A phenylalanine near the start of the target chain, in its first helix, gives this site its character: a large, greasy ring that a binder can surround. The target is the group-specific protein from the Bacillus cereus group, and the binder is a small helical protein. Every structure and every outcome described here was computed, not measured in a laboratory.

Target sequence: MELYSFLEGEILFDKSGDLKKLKGIAISEFENYRVSSDKVKGISHWLQSSFIKIQSALKANDELKASYIVQTSTWTLLEGIWAINNKPVPPAGSVLKYIKTLSIVPVNFEDYINRLFLGDTKDRIKVAIELIEWVLHK

Starting binder sequence: GLRDVLEDIVDYMSGLPKRLHNEFKEVAKRALQEEDPRDIMNFLAGLNALLREMAERGWIDPDFYEYISRRLFGVYREAAAQAEIDANN

Co-folded model of the target and the binder:
Amino acid sequence: MELYSFLEGEILFDKSGDLKKLKGIAISEFENYRVSSDKVKGISHWLQSSFIKIQSALKANDELKASYIVQTSTWTLLEGIWAINNKPVPPAGSVLKYIKTLSIVPVNFEDYINRLFLGDTKDRIKVAIELIEWVLHK
Amino acid sequence: GLRDVLEDIVDYMSGLPKRLHNEFKEVAKRALQEEDPRDIMNFLAGLNALLREMAERGWIDPDFYEYISRRLFGVYREAAAQAEIDANN
């Protein structure tokens, strides 16, 4: 009986109102979140630099360098996608589990993400460029 | 115990919005002052429900929730055992 109360419980007693207040703060911080202008500028600057460097490496036929820049840019790319949705980025260990909660994404977004992380080198570079362009165009 | 579990949650929340982290620290301080085991049980059940909802909404890592929920239940059982002792005295 008490196990079920714990596992399936609702907030039945909140003696000081602390848990209700915490829930209100969480809703405010996660639902009313506004991404900062400085963060948007930093993400944009980083991705613009990455885009130029990837294209330059490809022009020089330097696939290793292009792949390296793609790899070092993936976190910032995810941060940009979450910023477009005006949501704080989830913890790094679970960010991909929550991509389905995003409403402002490119067509075939799950396919892009799978190819970005599981595709061969050329495919990963191609989709990275397309995703960076999508983020920067928004 | 209770202190250790609450400290783990505080540490995890240092990576979440500052206003939420700061408020949880204050809630944890007040919870640690609670002496009635049934009030502790109610707090832990409510905290578990809140953290479960946050995990379901993608606000916290569901793997962290699974870990901390087990720890919260352990402390809940300790409080339940103490409440039973108190009821028999």

That phenylalanine is F6 of the target. In the starting design, the binder's A45 and N48 on helix 3 and L72, F73 and Y76 on helix 4 all pack against it. Around it the target mixes greasy residues (L19, L22, I25, A26, F30) with charged ones (K15, D18, K21, K23, E29, E31, K97). Binder helix 2 and the loop around W59 cover much of that mixed ground. Each mutant below was built on the incumbent, the best design so far, which at first is the starting design.

## Mutant 1: positions 19 and 50

This mutant carried R to E at position 19 and L to P at position 50. Computed binding went down sharply, and the incumbent stayed. R19, on binder helix 2, had packed on the target's I25 and E29 and paired with E29's charge; L50, on helix 3, had packed on L22 and K23. The model placed neither replacement with confidence. A likely reason is that E19 would set negative against negative at E29, while proline tends to break helices. The two effects cannot be separated.

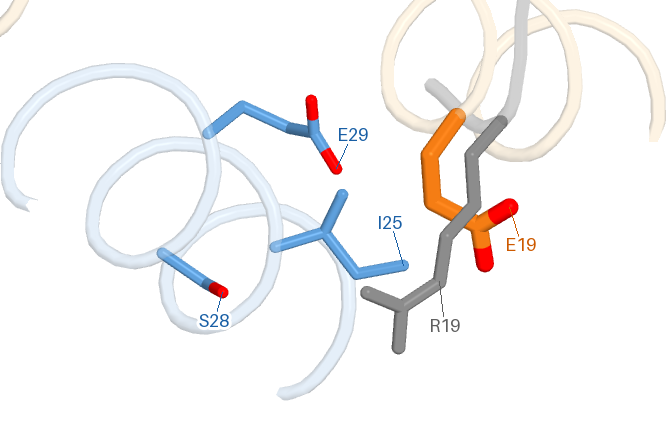
Close-up of R to E at position 19, old side chain gray and new one orange, with target residues I25, S28 and E29 in blue. Only one of the repeated predictions is pictured each time, with dashes for its possible hydrogen bonds; the text follows the consensus of the predictions, so the two can differ.

## Mutant 2: positions 20, 52 and 61

Here the mutations were L to V at position 20, R to N at position 52 and D to R at position 61. The trio was predicted to weaken binding, so the incumbent was kept. On helix 2, L20 had packed on the target's I25 and A26. On helix 3, R52's side chain had hydrogen-bonded to the backbone of L7 and G9, while D61, in a loop, only grazed S94 and Y98. No reliable new contacts could be read. Valine and asparagine are both shorter than what they replaced, which may have cost reach.

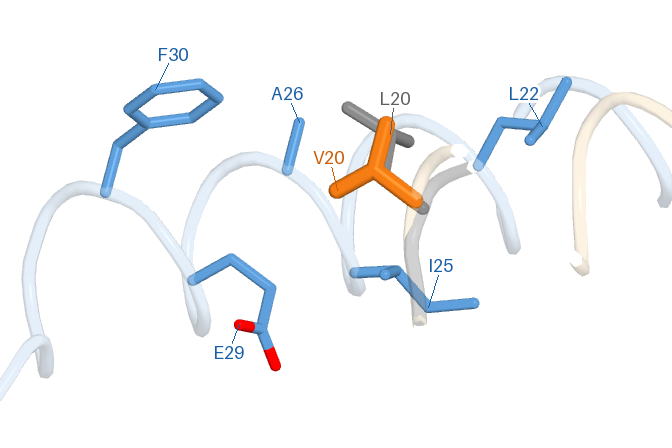
Close-up of L to V at position 20, laid onto the earlier design's pose, with target residues L22, I25, A26, E29 and F30.

## Mutant 3: positions 30 and 62

R to K at position 30 was joined by P to D at position 62. The calculation saw essentially no change, and the incumbent stayed. On helix 2, K30 kept the salt bridge to the target's D18, as expected when one positive side chain replaces another. At the start of helix 4, D62 exchanged packing on Y98 for a salt bridge with K97. Elsewhere, E34 lost its salt bridge with K15 and N48 its hydrogen bond to F6's backbone, which may have offset that new pairing.

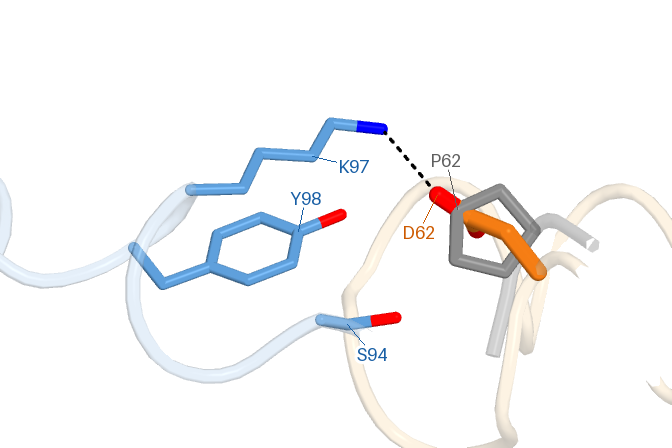
Close-up of P to D at position 62, with target residues S94, K97 and Y98.

## Mutant 4: positions 42 and 46

On helix 3, N became G at position 42 and G became F at position 46. The pair was disfavored by the calculation and was not carried forward. F46 gained packing on the target's L12, D14 and L19, but G42 was left with only a faint touch on F13, which N42 had packed against. N48's hydrogen bond to F6's backbone and A49's packing on E10 also disappeared. Perhaps the bulky new ring displaced neighbors that had been well placed.

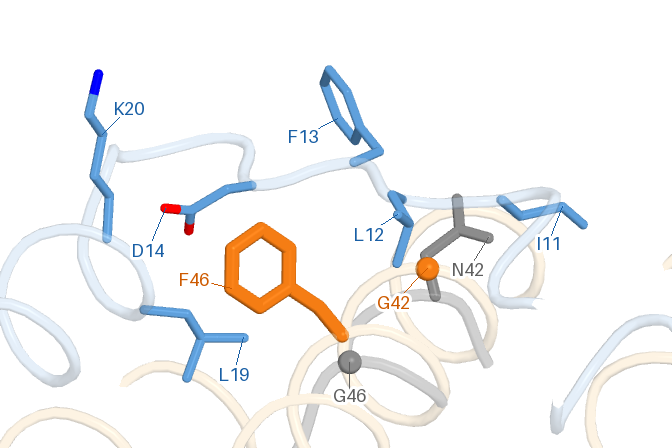
Close-up of G to F at position 46 and N to G at position 42, with target residues I11, L12, F13, D14, L19 and K20.

## Mutant 5: positions 39, 62 and 72

Three mutations came together: D to E at position 39, P to V at position 62 and L to V at position 72. Predicted binding held level, and the incumbent remained. E39, on helix 3, lost the salt bridge D39 had made with the target's K15, and V62 touched Y98 only lightly. V72, on helix 4, still packed on F6, in keeping with its greasy character, while F73 and Y76 picked up packing on M1.

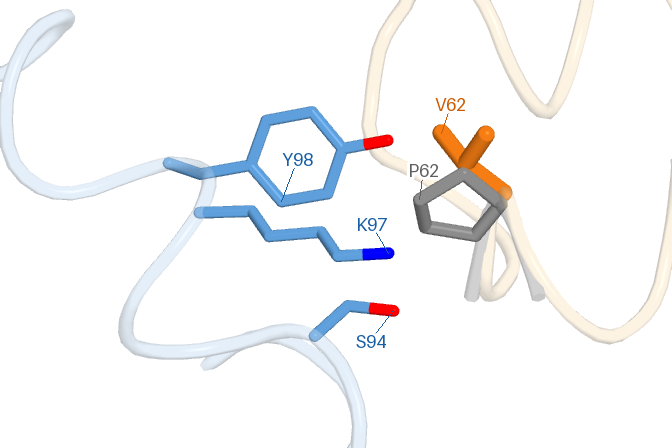
Close-up of P to V at position 62, with target residues S94, K97 and Y98.

## Mutant 6: positions 19 and 59

R to Y at position 19 was combined with W to F at position 59. The modelled interface deteriorated, leaving the incumbent in place. R19 had paired with the target's E29, and W59, in the loop after helix 3, had packed on A26, I27, F30 and E31. Neither new side chain was placed confidently. Uncharged tyrosine cannot replace arginine's salt bridge, which may account for part of the loss.

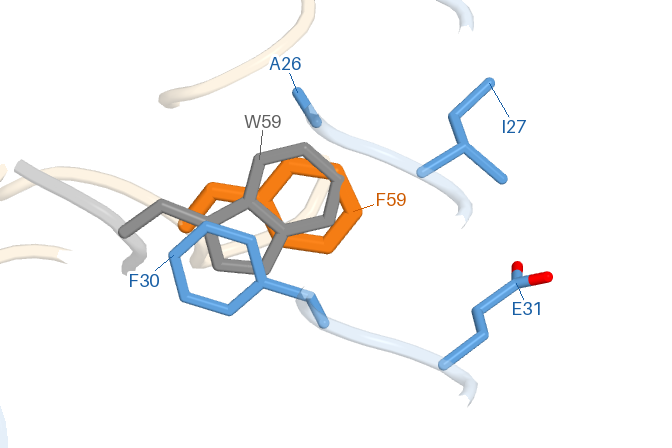
Close-up of W to F at position 59, with target residues A26, I27, F30 and E31.

## Mutant 7: positions 24, 43 and 69

The mutations were F to I at position 24, F to I at position 43 and S to W at position 69. Together they brought a predicted loss, and the incumbent stood. F24 on helix 2 had packed on the target's L22, and F43 on helix 3 on L19; S69 on helix 4 lay at the edge of F6. The model offered no dependable placement for the replacements. Losing two aromatic rings is a plausible cause, though the bulky tryptophan may share it.

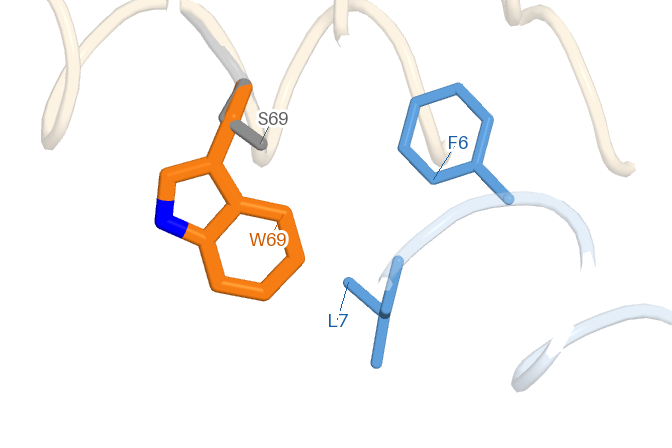
Close-up of S to W at position 69, laid onto the earlier design's pose, with target residues F6 and L7.

## Mutant 8: positions 20 and 73

L to N at position 20 came with F to L at position 73. This mutant was strongly disfavored by the calculation, so nothing was carried forward. L20 had packed on the target's I25 and A26, and F73, on helix 4, on L3 and F6. Neither new contact set could be trusted. Polar asparagine suits a greasy patch poorly, which probably hurt, but leucine's part at position 73 remains unresolved.

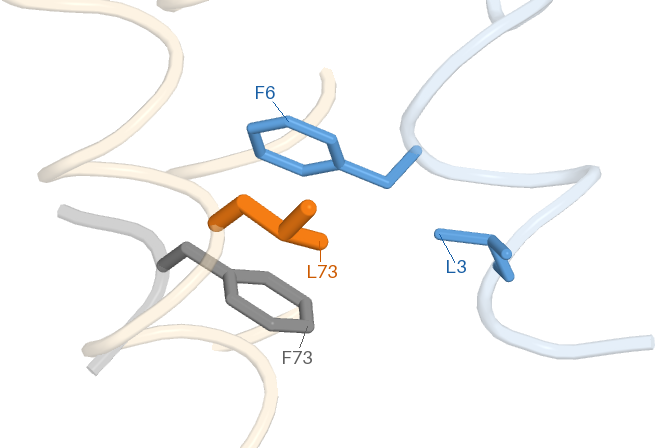
Close-up of F to L at position 73, with target residues L3 and F6.

## Mutant 9: positions 39 and 73

D became G at position 39, and F became Y at position 73. Predicted binding was about the same, and the incumbent stayed. G39 had no steady contact, so the salt bridge to the target's K15 was gone. Y73 kept the packing on L3 and F6, and its side chain added a hydrogen bond to L3's backbone. Tyrosine keeps the aromatic ring, which may be why the change was tolerated.

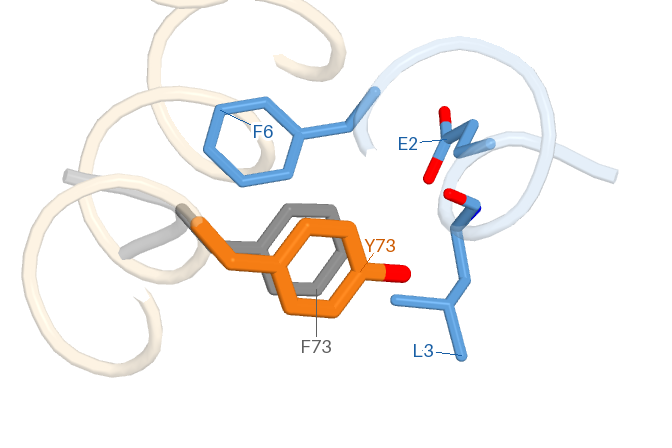
Close-up of F to Y at position 73, with target residues E2, L3 and F6.

## Mutant 10: positions 59 and 61

This mutant paired W to Y at position 59 with D to T at position 61. It was predicted to strengthen binding and became the incumbent. Y59 still packed on the target's A26, I27, F30 and E31, and added a hydrogen bond to E31. T61 packed on K100, while Y12 on helix 1 gained contacts with K97 and Y98. R57's salt bridge with E31 was lost. Tyrosine offers both a ring and a polar group, a reasonable match for this mixed patch, though T61 may deserve some credit.

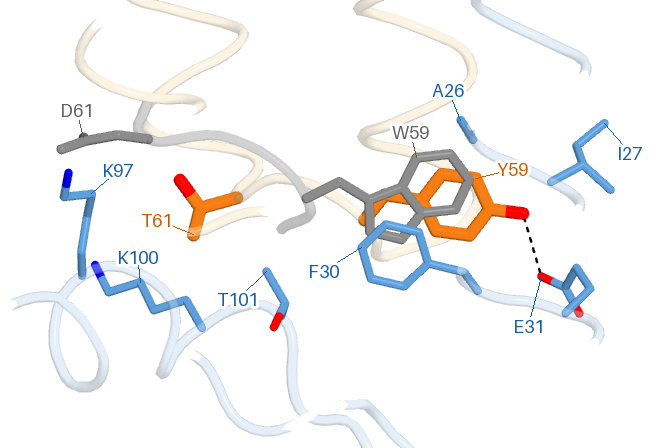
Close-up of W to Y at position 59 and D to T at position 61, with target residues A26, I27, F30, E31, K97, K100 and T101.

## Mutant 11: positions 27, 44 and 48

V to N at position 27, L to W at position 44 and N to L at position 48 were tried together. Computed binding dropped heavily, and the incumbent was retained. V27 on helix 2 had packed on the target's D18 and L22; on helix 3, N48 had packed on F6 and L44 had skimmed it. The new side chains had no trustworthy placement. Putting polar asparagine beside L22 may have contributed.

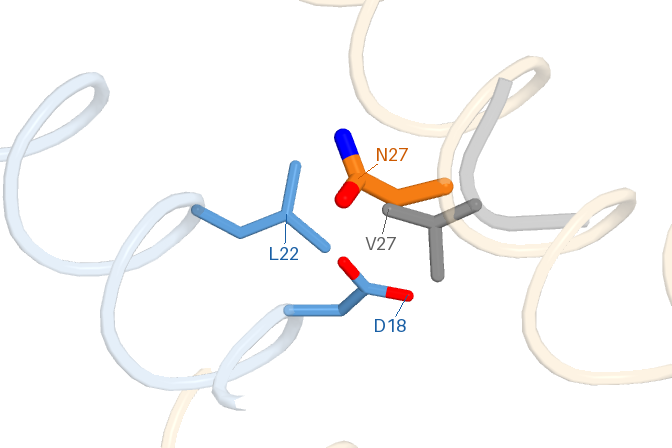
Close-up of V to N at position 27, laid onto the earlier design's pose, with target residues D18 and L22.

## Mutant 12: positions 20, 23 and 53

L to S at position 20, E to W at position 23 and E to R at position 53 made up this mutant. The result was a large predicted loss, and the incumbent held. E23 on helix 2 had paired with the target's K21, and E53 on helix 3 with K23, while L20 had packed on I25 and A26. None of the replacements settled reliably. R53 would put positive charge near K23, one likely problem among several.

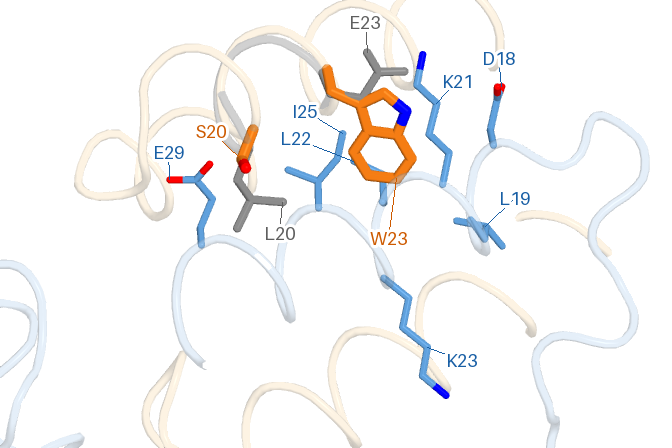
Close-up of E to W at position 23 and L to S at position 20, laid onto the earlier design's pose, with target residues D18, L19, K21, L22, K23, I25 and E29.

## Mutant 13: positions 43, 50 and 76

The mutations were F to L at position 43, L to R at position 50 and Y to V at position 76. The modelled interface worsened greatly, so the incumbent survived. F43 had packed on the target's L19, L50 on I11, L22 and K23, and Y76 on F6. The replacements could not be placed with confidence. R50 would bring positive charge toward K23 in place of a greasy side chain, a probable contributor.

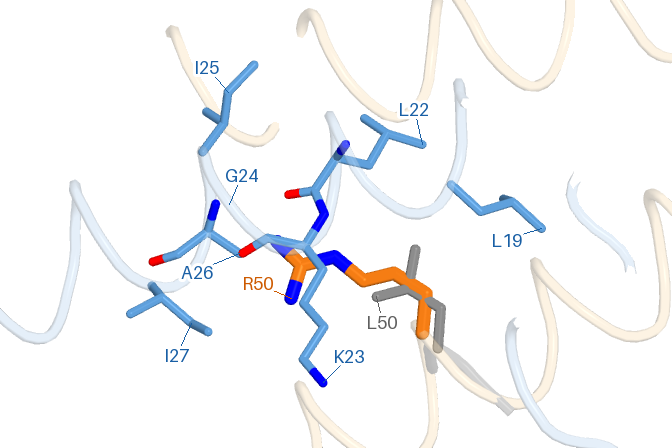
Close-up of L to R at position 50, laid onto the earlier design's pose, with target residues L19, L22, K23, G24, I25, A26 and I27.

## Mutant 14: positions 47 and 53

On helix 3, L became F at position 47 and E became N at position 53. The pair was favored by the calculation and became the new incumbent. F47 kept L47's packing on the target's L19, but N53 gave up the salt bridge with K23. Elsewhere L16 gained packing on F30 and R52 on E8, while G15's backbone hydrogen bond to Y98 was lost. The larger ring at position 47 may have helped, but the contacts do not settle the matter.

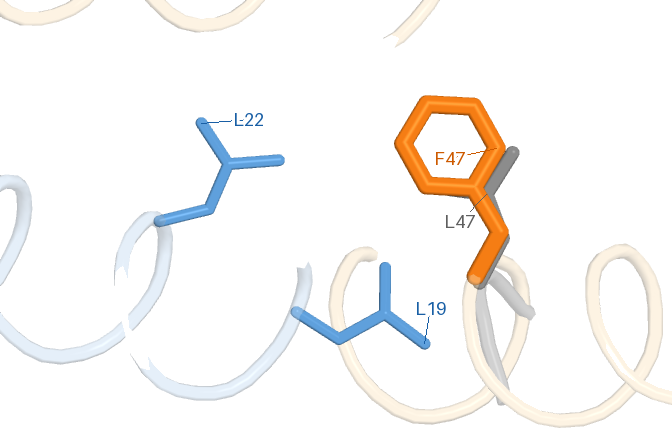
Close-up of L to F at position 47, with target residues L19 and L22.

## Mutant 15: positions 23, 53 and 58

E to K at position 23, N to E at position 53 and G to K at position 58 were introduced together. Another predicted gain followed, and this mutant became the incumbent. K23 on helix 2 switched its salt bridge from the target's K21 to D18 and kept its packing on K21, L22 and I25. E53 restored the salt bridge with K23 of the target. K58, in the loop, kept its backbone hydrogen bond to K87 and added packing on T101. The opposite charges now facing D18 and K23 offer a sensible explanation, without showing which mutation mattered most.

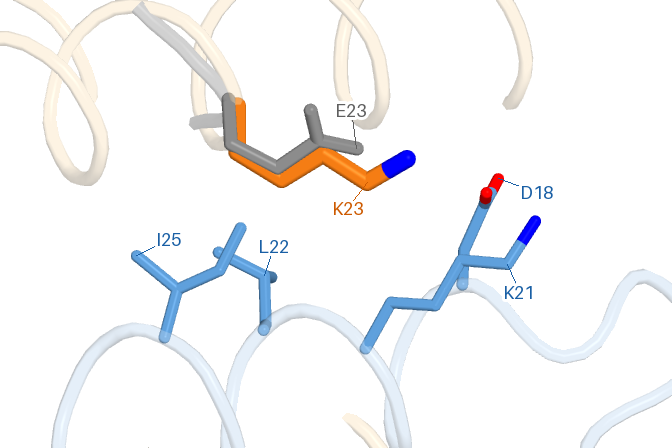
Close-up of E to K at position 23, with target residues D18, K21, L22 and I25.

## Mutant 16: positions 43 and 58

F to Y at position 43 was paired with K to L at position 58. Computed binding fell a long way, and the incumbent stayed. Y43 gained a hydrogen bond to the target's D18 and packed on L19, while L58 packed on W82 and Y98. Yet the whole binder shifted, and position 58 lost its backbone hydrogen bond to K87, as did D11 and Y12 theirs to K97 and Y98. Those losses may outweigh the new contacts; neither mutation can be singled out.

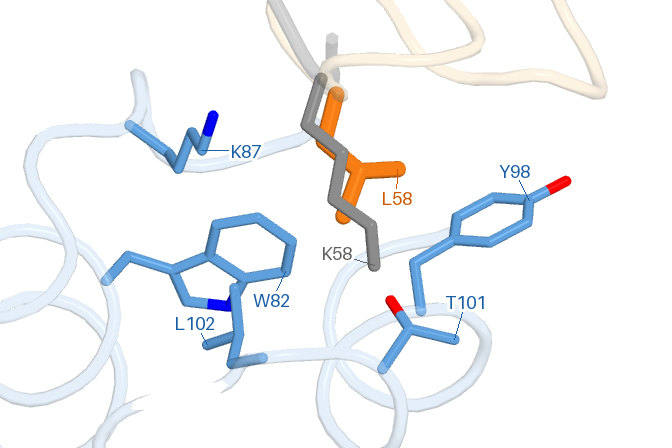
Close-up of K to L at position 58, the old binder laid onto the new pose, with target residues W82, K87, Y98, T101 and L102.

## Mutant 17: positions 15 and 70

G to D at position 15 was tested with R to A at position 70. The mutant was predicted to bind far more weakly, so the incumbent was not replaced. D15 on helix 1 gained a salt bridge with the target's K97 and contacts with S94 and Y98. However, the backbone hydrogen bonds of D11 and Y12 to K97 and Y98 vanished, as did T61's packing on K100. Position 70 had no steady contact before or after. The side chain added at glycine may have disturbed helix 1, though the gained contacts leave the size of the drop unexplained.

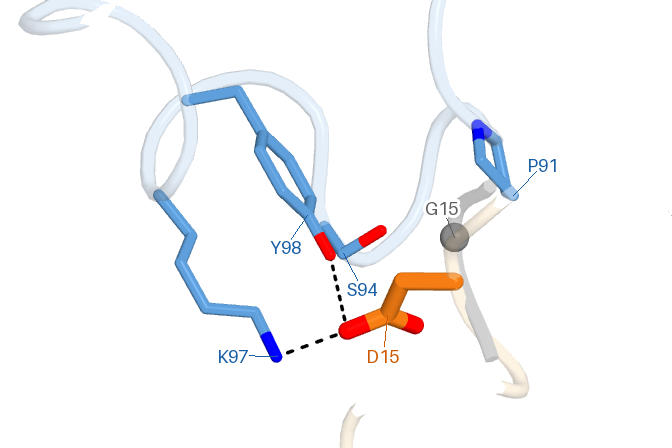
Close-up of G to D at position 15, with target residues P91, S94, K97 and Y98.

## The final design

The best design overall is mutant 15, with a large predicted gain over the start.

Final binder sequence: GLRDVLEDIVDYMSGLPKRLHNKFKEVAKRALQEEDPRDIMNFLAGFNALLREMAERKYITPDFYEYISRRLFGVYREAAAQAEIDANN

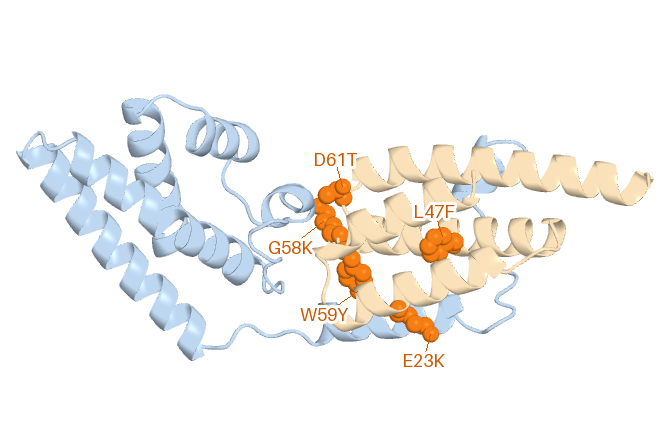
The whole final complex, target pale blue and binder pale orange, with side chains that differ from the start shown as orange spheres.

## What this target wants from a binder

The predictions favor greasy side chains facing the target's greasy ones. Leucine at position 20 meets I25 and A26, and every mutant that replaced it lost ground, always alongside other mutations. Leucine at 50 and phenylalanine at 24 and 43 are also best kept, with the same caution. Around F6, an aromatic at 73 looks sound: tyrosine was tolerated, while leucine appeared only in a poor pair.

Charges should oppose. Arginine at 19 suits E29, a positive residue at 30 suits D18, and lysine at 23 sits well between D18 and the greasy patch. Glutamate at 53 can pair with K23, though asparagine there also appeared in an improved mutant. The salt bridge from 39 to K15 seems dispensable.

In the loop, tyrosine at 59 and threonine at 61 are favored as a pair, and lysine at 58 belongs to the best design. Glycine at 15 is the safer choice beside Y98. What to avoid is polar side chains on the L22 to A26 patch, positive charge facing K23, and proline within helix 3, all suspects from combined mutations, not proven faults.